Researcher: The target is a phage XkdN-like protein from the Terrabacteria group. The site is a mostly helical surface with adjoining loops, mixing hydrophobic and charged side chains.

The target sequence: MNKEQQKRLTLADVVAKKQAREKDAKKTQELNIGSYDMYILVKKLDDELFSYLNEKYKDDEMGMINRIVYECVVDPKLKDEKTQETLGITCEPSQIINETVKAVFPSVKERGGIATEILNLSDLAKGGVSVVQHIKN

The starting design, an 85-residue minibinder: SESEEERTAERLIRRAEELLKRLNSNSPAVRILKIKFAAFVKEYNEVRRAAASGGESPESFEKRLAILRIQLATLIKELEEELAQ

Backbone model:
């Protein structure tokens, strides 16, 4: 089948794409963390959460970095209460995210790198809408 | 007109420029940070060019700017750490 020619979107195409997105959303990526000489597992940041975090942290870049790491690192389990207890996290509830992330990844270089790779892993999508022009110009 | 995301990125670029002027150093660590900064500015200009030409979706533009904001903020902290030594 020749795929160079643009096709009209069908319901079958929508369903197939939805299923592919759902499978891809469960996919994890390994990132090597130099300070540990070990790897961690991260997942994609979904588009709705990205939009929320981008607005919530519009004036707080470090907070945004820490929140992306917290939400998207799958292993180690940063959100797990036992993990936080083991790390000795004893702070105000509003600071749990920042203190947990800083305890596991004290290097700002590494936290920034992890957040960057999570965003790169997230689909930067072939987005946009344009009018299809059928008349030769 | 310029979006809030663009204004934020430009503020961070100016901050990094100020820190780099204060460092005025050729140490290997600082040279690496200068190279990174130049790459981030180049990417910022490319993102703006793509958006102006209509070659970039609003969603992709927002994400690329968010990545740049994170990268610039990280670089700024590294520069501040170099100044503190």
């Amino acid at each position: 089948m020749n795929k160079e020619q643009q096709k009209r979107l069908t319901l079958a195409d929508v369903v197939a794409k939805k299923q592919a997105r759902e499978k891809d959303a469960k996919k994890t990526q390994e990132l090597n963390i130099g300070s540990y000489d070990m790897y961690i597992l991260v997942k994609k940041l979904d588009d709705e959460l990205f939009s929320y975090l981008n607005e919530k942290y519009k004036d707080d870049e470090m907070g945004m970095i820490n929140r992306i790491v917290y939400e998207c690192v799958v292993d180690p389990k940063l959100k797990d209460e036992k993990t936080q207890e083991t790390l000795g996290i004893t702070c105000e509830p509003s600071q749990i995210i920042n203190e947990t992330v800083k305890a596991v990844f004290p290097s700002v270089k590494e936290r920034g790198g992890i957040a960057t790779e999570i965003l790169n892993l997230s689909d930067l999508a072939k987005g946009g809408v344009s009018v299809v022009q059928h008349i030769k110009n | 007109s310029e979006s809030e995301e663009e204004r934020t990125a430009e503020r961070l670029i100016r901050r990094a420029e100020e820190l780099l002027k204060r460092l005025n150093s050729n140490s290997p660590a600082v040279r690496i940070l200068k190279i990174k900064f130049a790459a981030f500015v180049k990417e910022y200009n490319e993102v703006r060019r793509a958006a102006a030409s209509g070659g970039e979706s609003p969603e992709s533009f927002e994400k690329r700017l968010a990545i740049l904001r994170i990268q610039l903020a990280t670089l700024i902290k590294e520069l501040e750490e170099e100044l503190a030594q």

Modeller: Every structure and outcome here is computed, and nothing is measured in a lab. We mutate only the binder and compare each candidate with the running best, initially the starting design.

Researcher: Take isoleucine in place of Ala66 with arginine in place of Glu81, both in the binder's third helix. Ala66 rests on target Phe50, and Glu81 grazes target Val108.

Modeller: The pair is predicted to be deleterious, and no reliable complex emerges. A branched side chain may fit poorly against Phe50, but the charge reversal could equally be responsible.

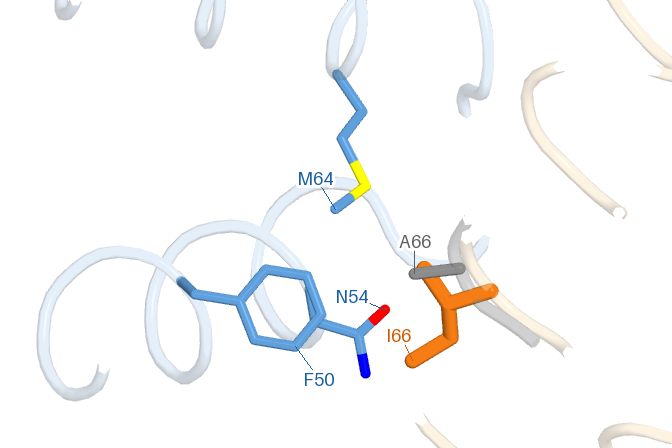
Isoleucine in place of Ala66 near target Phe50, Asn54 and Met64, with the old side chain gray, the new one orange and target residues blue. Here and below, any dashes link polar atoms that lie close in one sampled model; the text goes by what most predictions agree on, which may be fewer bonds.

Researcher: What about threonine in place of Glu62 and serine in place of Thr74, in the same helix? Glu62 lies against target Phe50 and hydrogen-bonds to Asn54. Thr74 brushes target Met62, Ile65, Val108, Lys109 and Gly112.

Modeller: The calculation disfavors this candidate and leaves its placement uncertain. Serine gives up a methyl group in largely nonpolar surroundings, which may matter, though the two effects cannot be separated.

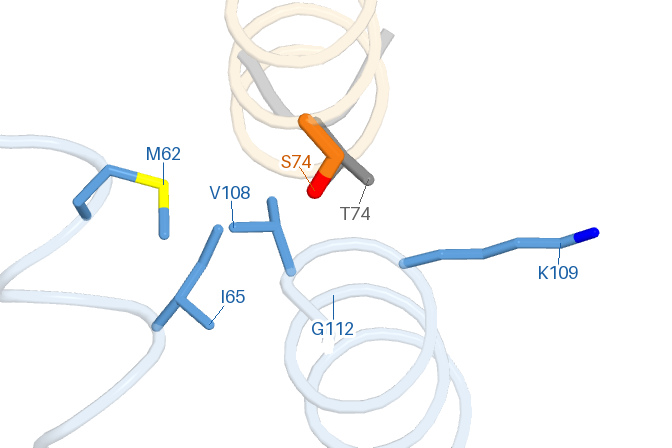
Serine in place of Thr74, with target Met62, Ile65, Val108, Lys109 and Gly112.

Researcher: In the first helix, Leu12 leans on target Glu61. How does alanine in place of Leu12 fare?

Modeller: It is expected to be a weaker binder, with no dependable docking. Leucine's bulk may cover the carbon stem of Glu61 or brace the binder's own helices.

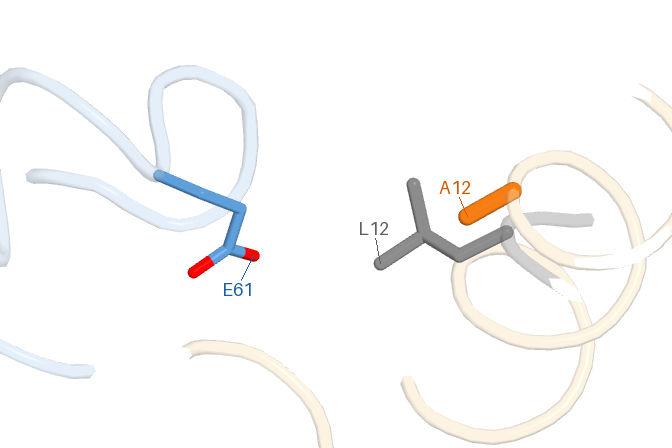
Alanine in place of Leu12, beside target Glu61.

Researcher: Ala73, in the third helix, also sits against target Glu61. And valine in place of Ala73?

Modeller: That is predicted to be damaging, and the binder finds no clear position. The helix probably lies too close to the target here for two extra methyl groups.

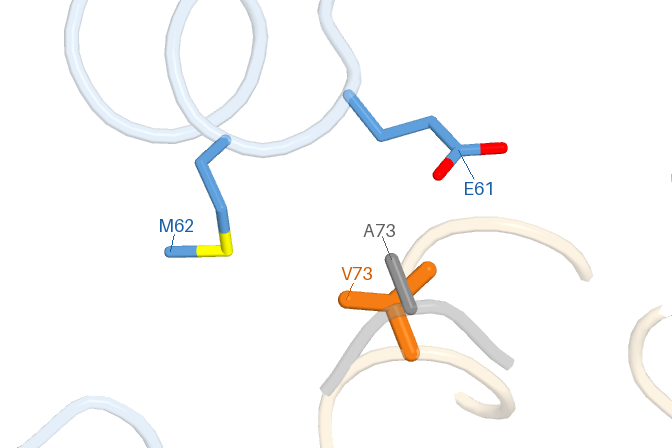
Valine in place of Ala73, with target Glu61 and Met62.

Researcher: Consider aspartate in place of Arg69. This third-helix arginine hydrogen-bonds to target Asn54 and the backbone of Tyr57 and Lys58, lies along Lys58 and Glu61, and forms a salt bridge with Glu61.

Modeller: Aspartate is disfavored by the calculation, which yields no trustworthy complex. It is short, cannot donate those hydrogen bonds, and likely repels Glu61.

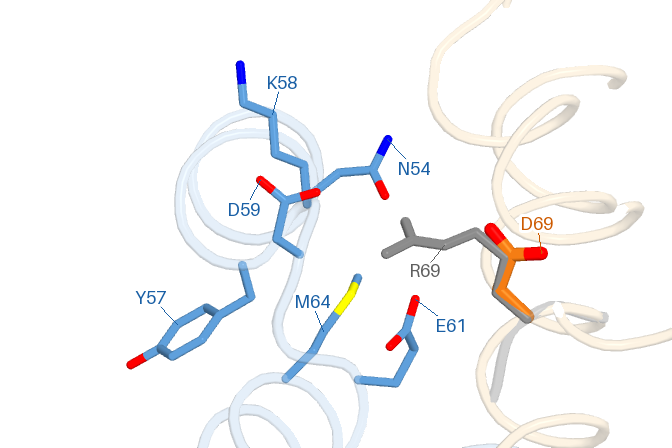
Aspartate in place of Arg69, overlaid on the earlier design's pose, with target Asn54, Tyr57, Lys58, Asp59, Glu61 and Met64.

Researcher: What does alanine in place of Glu62 do, given the glutamate's contact with target Phe50 and hydrogen bond to Asn54?

Modeller: It is predicted to be beneficial and becomes the running best. Alanine only skims Phe50 and Asn54, so contacts alone don't explain the gain. Removing a charge beside an aromatic ring, with a residue that suits helices, may outweigh the lost hydrogen bond.

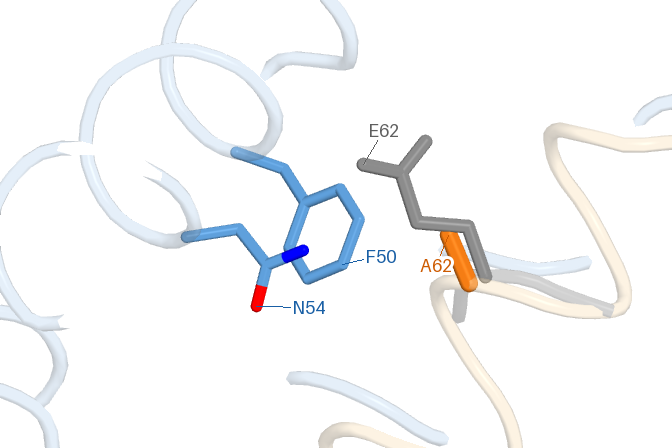
Alanine in place of Glu62, with target Phe50 and Asn54.

Researcher: Now methionine in place of Ile70, with glycine in place of Glu81. Ile70, midway along the third helix, nestles against target Ile65, Gly112 and Ala115, while Glu81 just reaches Val108.

Modeller: Together they are predicted to be strongly deleterious, leaving no credible arrangement. Flexible methionine may fill the hydrophobic patch less well, or glycine may loosen the helix end.

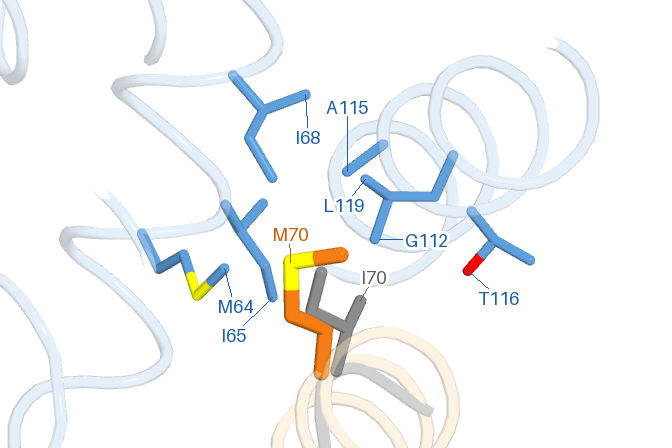
Methionine in place of Ile70, overlaid on the earlier design's pose, with target Met64, Ile65, Ile68, Gly112, Ala115, Thr116 and Leu119.

Researcher: And isoleucine in place of Leu12, the residue resting on target Glu61?

Modeller: The mutation is predicted to be neutral and is not kept. Isoleucine makes only faint contact with Glu61. Since alanine is disfavored, hydrophobic bulk seems to matter more than that particular contact.

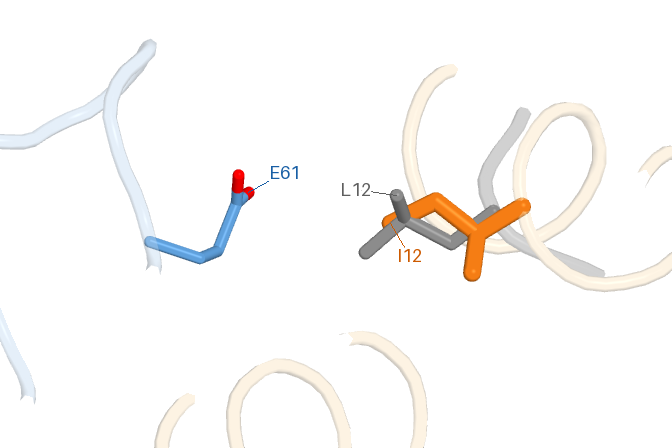
Isoleucine in place of Leu12, beside target Glu61.

Researcher: How about arginine in place of Ala73, where the methyl group meets target Glu61?

Modeller: Expect a much weaker binder from this prediction, which settles on no convincing complex. Arginine could in principle pair with Glu61, but together with valine it suggests there is too little room.

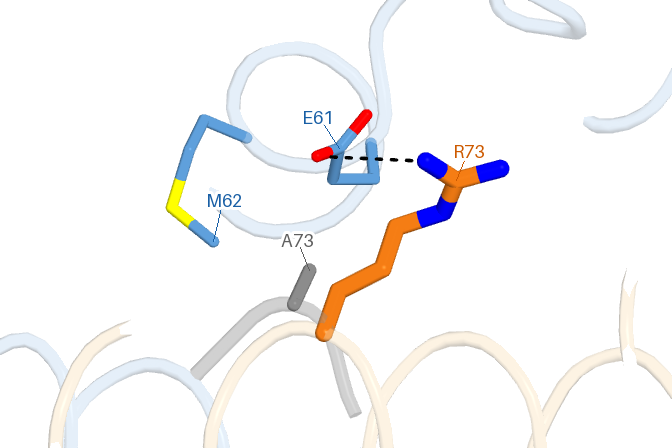
Arginine in place of Ala73, with target Glu61 and Met62.

Researcher: Take leucine in place of Ala66, which sits on target Phe50.

Modeller: Leucine is predicted to be tolerated, with no real change, so alanine stays. It reaches target Met64 and Leu119 as well as Phe50. Binder Glu59 gains contact with target Ala125, and binder Thr74 with Gly112. However, binder Lys63 loses Phe50 and its salt bridge to target Asp47, so gains and losses may cancel.

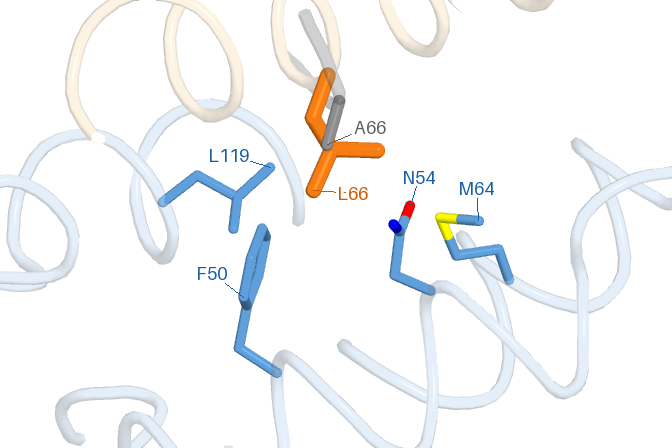
Leucine in place of Ala66, with target Phe50, Asn54, Met64 and Leu119.

Researcher: What of phenylalanine in place of Ile67 plus methionine in place of Ile70? Ile67 meets target Leu119, and Ile70, a turn further along, meets Ile65, Gly112 and Ala115.

Modeller: The calculation heavily disfavors them and cannot place the binder with confidence. The ring may crowd Leu119. Methionine appears in another disfavored pair, but never alone, so its share is unclear.

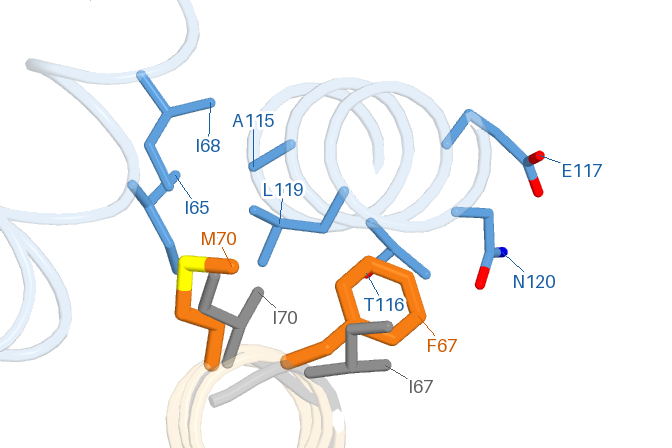
Methionine in place of Ile70 and phenylalanine in place of Ile67, overlaid on the earlier design's pose, with target Ile65, Ile68, Ala115, Thr116, Leu119 and Asn120.

Researcher: Suppose phenylalanine in place of Ile67 comes with methionine in place of Arg69. That alters the contact with target Leu119 and the polar network around Asn54, Tyr57, Lys58 and Glu61.

Modeller: This is predicted to be severely damaging, without a reliable docking. Methionine keeps much of arginine's length but lacks its charge and hydrogen-bond donors. That could suffice, although the phenylalanine may contribute.

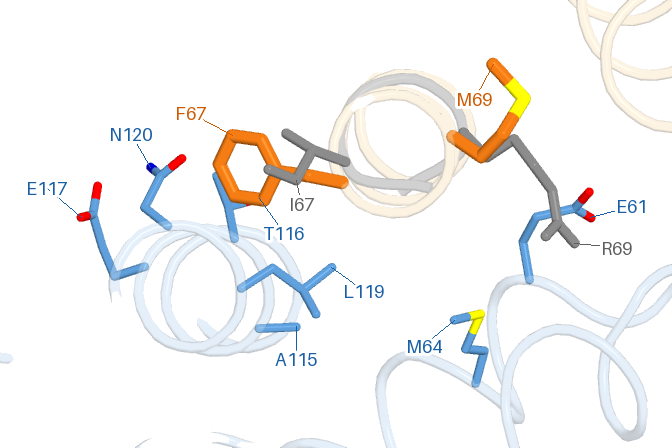
Methionine in place of Arg69 and phenylalanine in place of Ile67, overlaid on the earlier design's pose, with target Glu61, Met64, Ala115, Thr116 and Leu119.

Researcher: Thr74 lightly touches target Met62, Ile65, Val108, Lys109 and Gly112. What happens with valine in place of Thr74?

Modeller: Valine is predicted to be highly advantageous and joins Ala62 in the running best. It presses against target Lys109, and binder Ala62 settles onto Phe50, while binder Ile70 and Glu78 lose contact with target Ala115 and Lys109, respectively. Valine swaps threonine's hydroxyl for a methyl at similar size, probably avoiding the cost of burying a polar group.

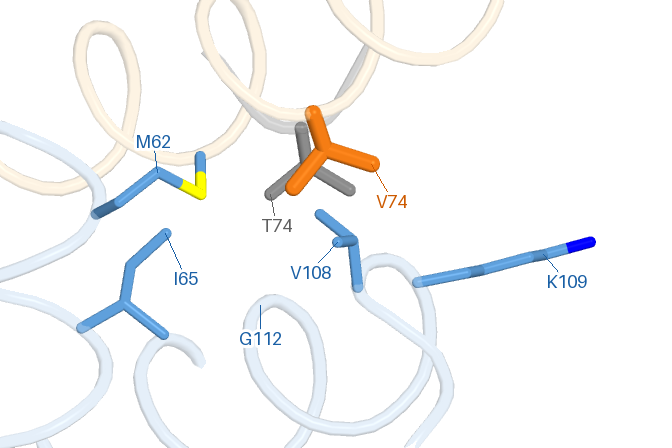
Valine in place of Thr74, with target Met62, Ile65, Val108, Lys109 and Gly112.

Researcher: With Ala62 now on target Phe50, what about glycine in place of Ala62?

Modeller: That candidate is expected to bind more weakly. Glycine hardly reaches Phe50 and tends to destabilize helices, so alanine's methyl group seems useful.

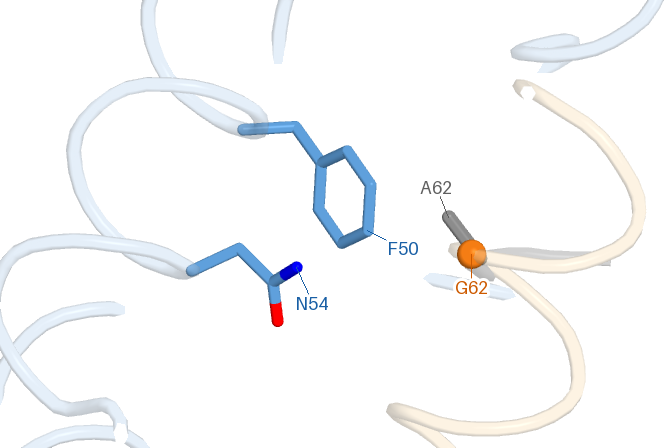
Glycine in place of Ala62, with target Phe50 and Asn54.

Researcher: Consider serine in place of Lys63. This third-helix lysine forms a salt bridge with target Asp47, lies against Phe50 and Ser122, and hydrogen-bonds to Ser122 and the Asp123 backbone.

Modeller: The mutation is predicted to be very deleterious. Serine contacts only target Leu124, and binder Ala62 loses its packing on Phe50. Lysine's length and charge apparently let it link a target helix to the nearby loop.

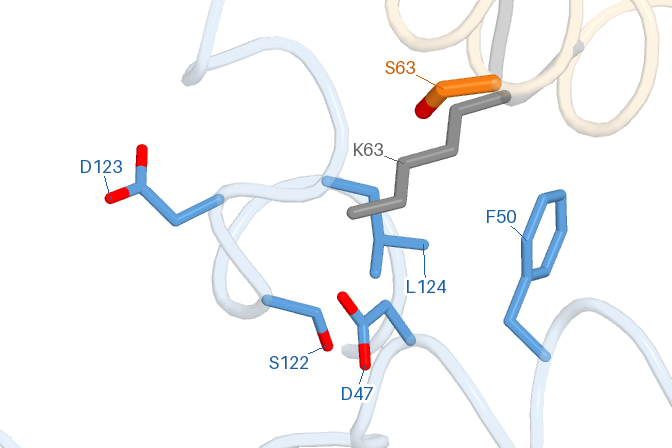
Serine in place of Lys63, with target Asp47, Phe50, Ser122, Asp123 and Leu124.

Researcher: And glycine in place of Ala62 with glutamate in place of Arg69? The alanine touches target Phe50, and the arginine engages Asn54, Tyr57, Lys58 and Glu61.

Modeller: The calculation strongly disfavors the combination, and no clear binding mode remains. Glycine is already disfavored alone, and glutamate, like aspartate, likely faces repulsion from the target's acidic stretch around Glu61.

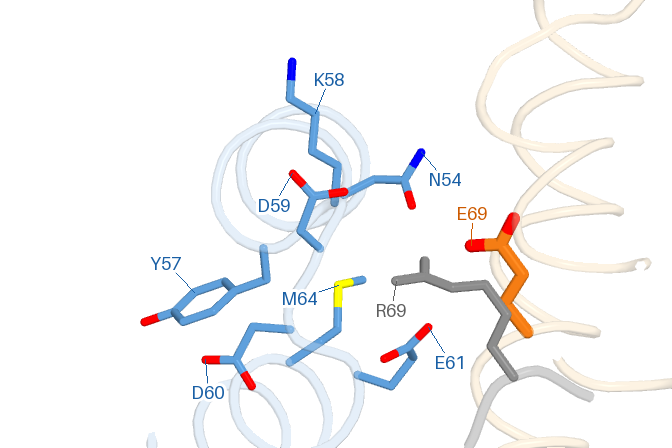
Glutamate in place of Arg69, with target Asn54, Tyr57, Lys58, Asp59, Asp60, Glu61 and Met64.

Researcher: Take glutamate in place of Ile32 and leucine in place of Ile70. Ile32, in the second helix, has no consistent target contact, and Ile70 now rests on target Ile65 and Gly112.

Modeller: The pair is favored by the calculation and becomes the running best. Leu70 lies against target Glu61, Met64 and Ile65, while Glu32 grazes Lys109. Binder Ile67 gains target Thr116, and binder Val74 loses Lys109. Leucine may fit the patch better, and glutamate may attract the lysine, but neither is tested alone.

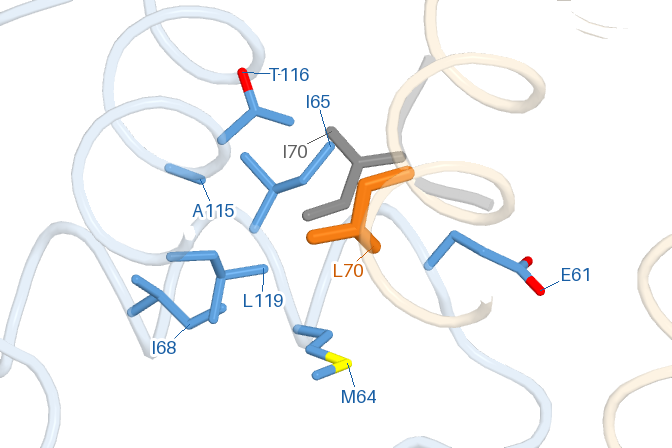
Leucine in place of Ile70, with target Glu61, Met64, Ile65, Ile68, Ala115, Thr116 and Leu119.

Researcher: What about alanine in place of Ser53 and threonine in place of Ser57? Ser53, in the second helix, makes no lasting target contact. Ser57, in a loop, brushes target Ala125, Gly127 and Gly128.

Modeller: They are predicted to be neutral and are not carried forward. Ala53 stays clear of the target, Thr57 meets target Lys126, and binder Ser60 gains target Leu124. These peripheral contacts seem to add little.

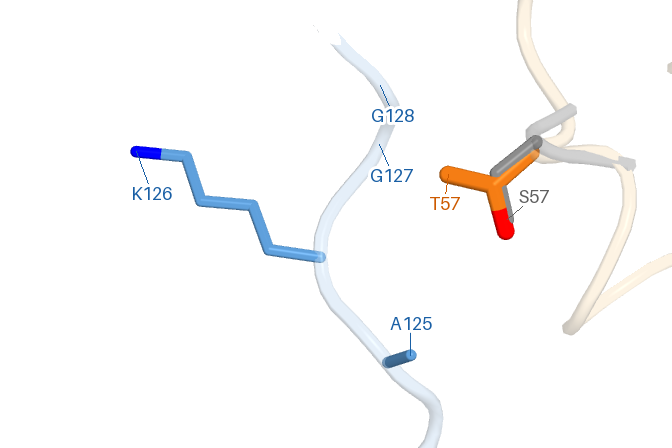
Threonine in place of Ser57, with target Ala125, Lys126, Gly127 and Gly128.

Researcher: Which design is best overall?

Modeller: The one carrying Glu32, Ala62, Leu70 and Val74. It is expected to be a much stronger binder than the start, with a confidently predicted interface.

Its sequence: SESEEERTAERLIRRAEELLKRLNSNSPAVRELKIKFAAFVKEYNEVRRAAASGGESPESFAKRLAILRLQLAVLIKELEEELAQ

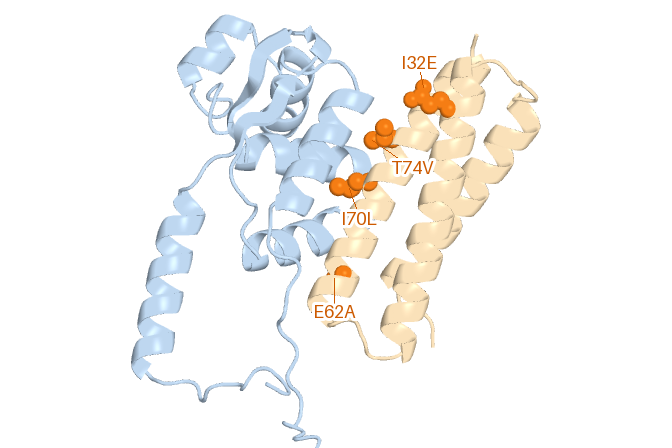
The final complex, with the target pale blue, the binder pale orange and side chains that differ from the start as orange spheres.

Researcher: What does this target want from a binder?

Modeller: The predictions favor an interface carried by the binder's third helix. Two long, positive side chains anchor it: Lys63 reaching target Asp47, and Arg69 engaging target Glu61, Asn54 and the neighboring backbone. Medium aliphatic residues cover the nonpolar surface, with Ile67 on target Thr116 and Leu119, Leu70 on Met64 and Ile65, and Val74 on Val108. Alanine suits binder positions 62 and 66 near target Phe50, though 66 tolerates leucine, and position 12 prefers hydrophobic bulk.

The calculations argue against shortening Lys63, making position 69 acidic, enlarging Ala73, trimming Leu12 to alanine, and having glycine or glutamate at 62 or a hydroxyl at 74. Phenylalanine at 67 and methionine at 70 are suspect, but only from paired mutations.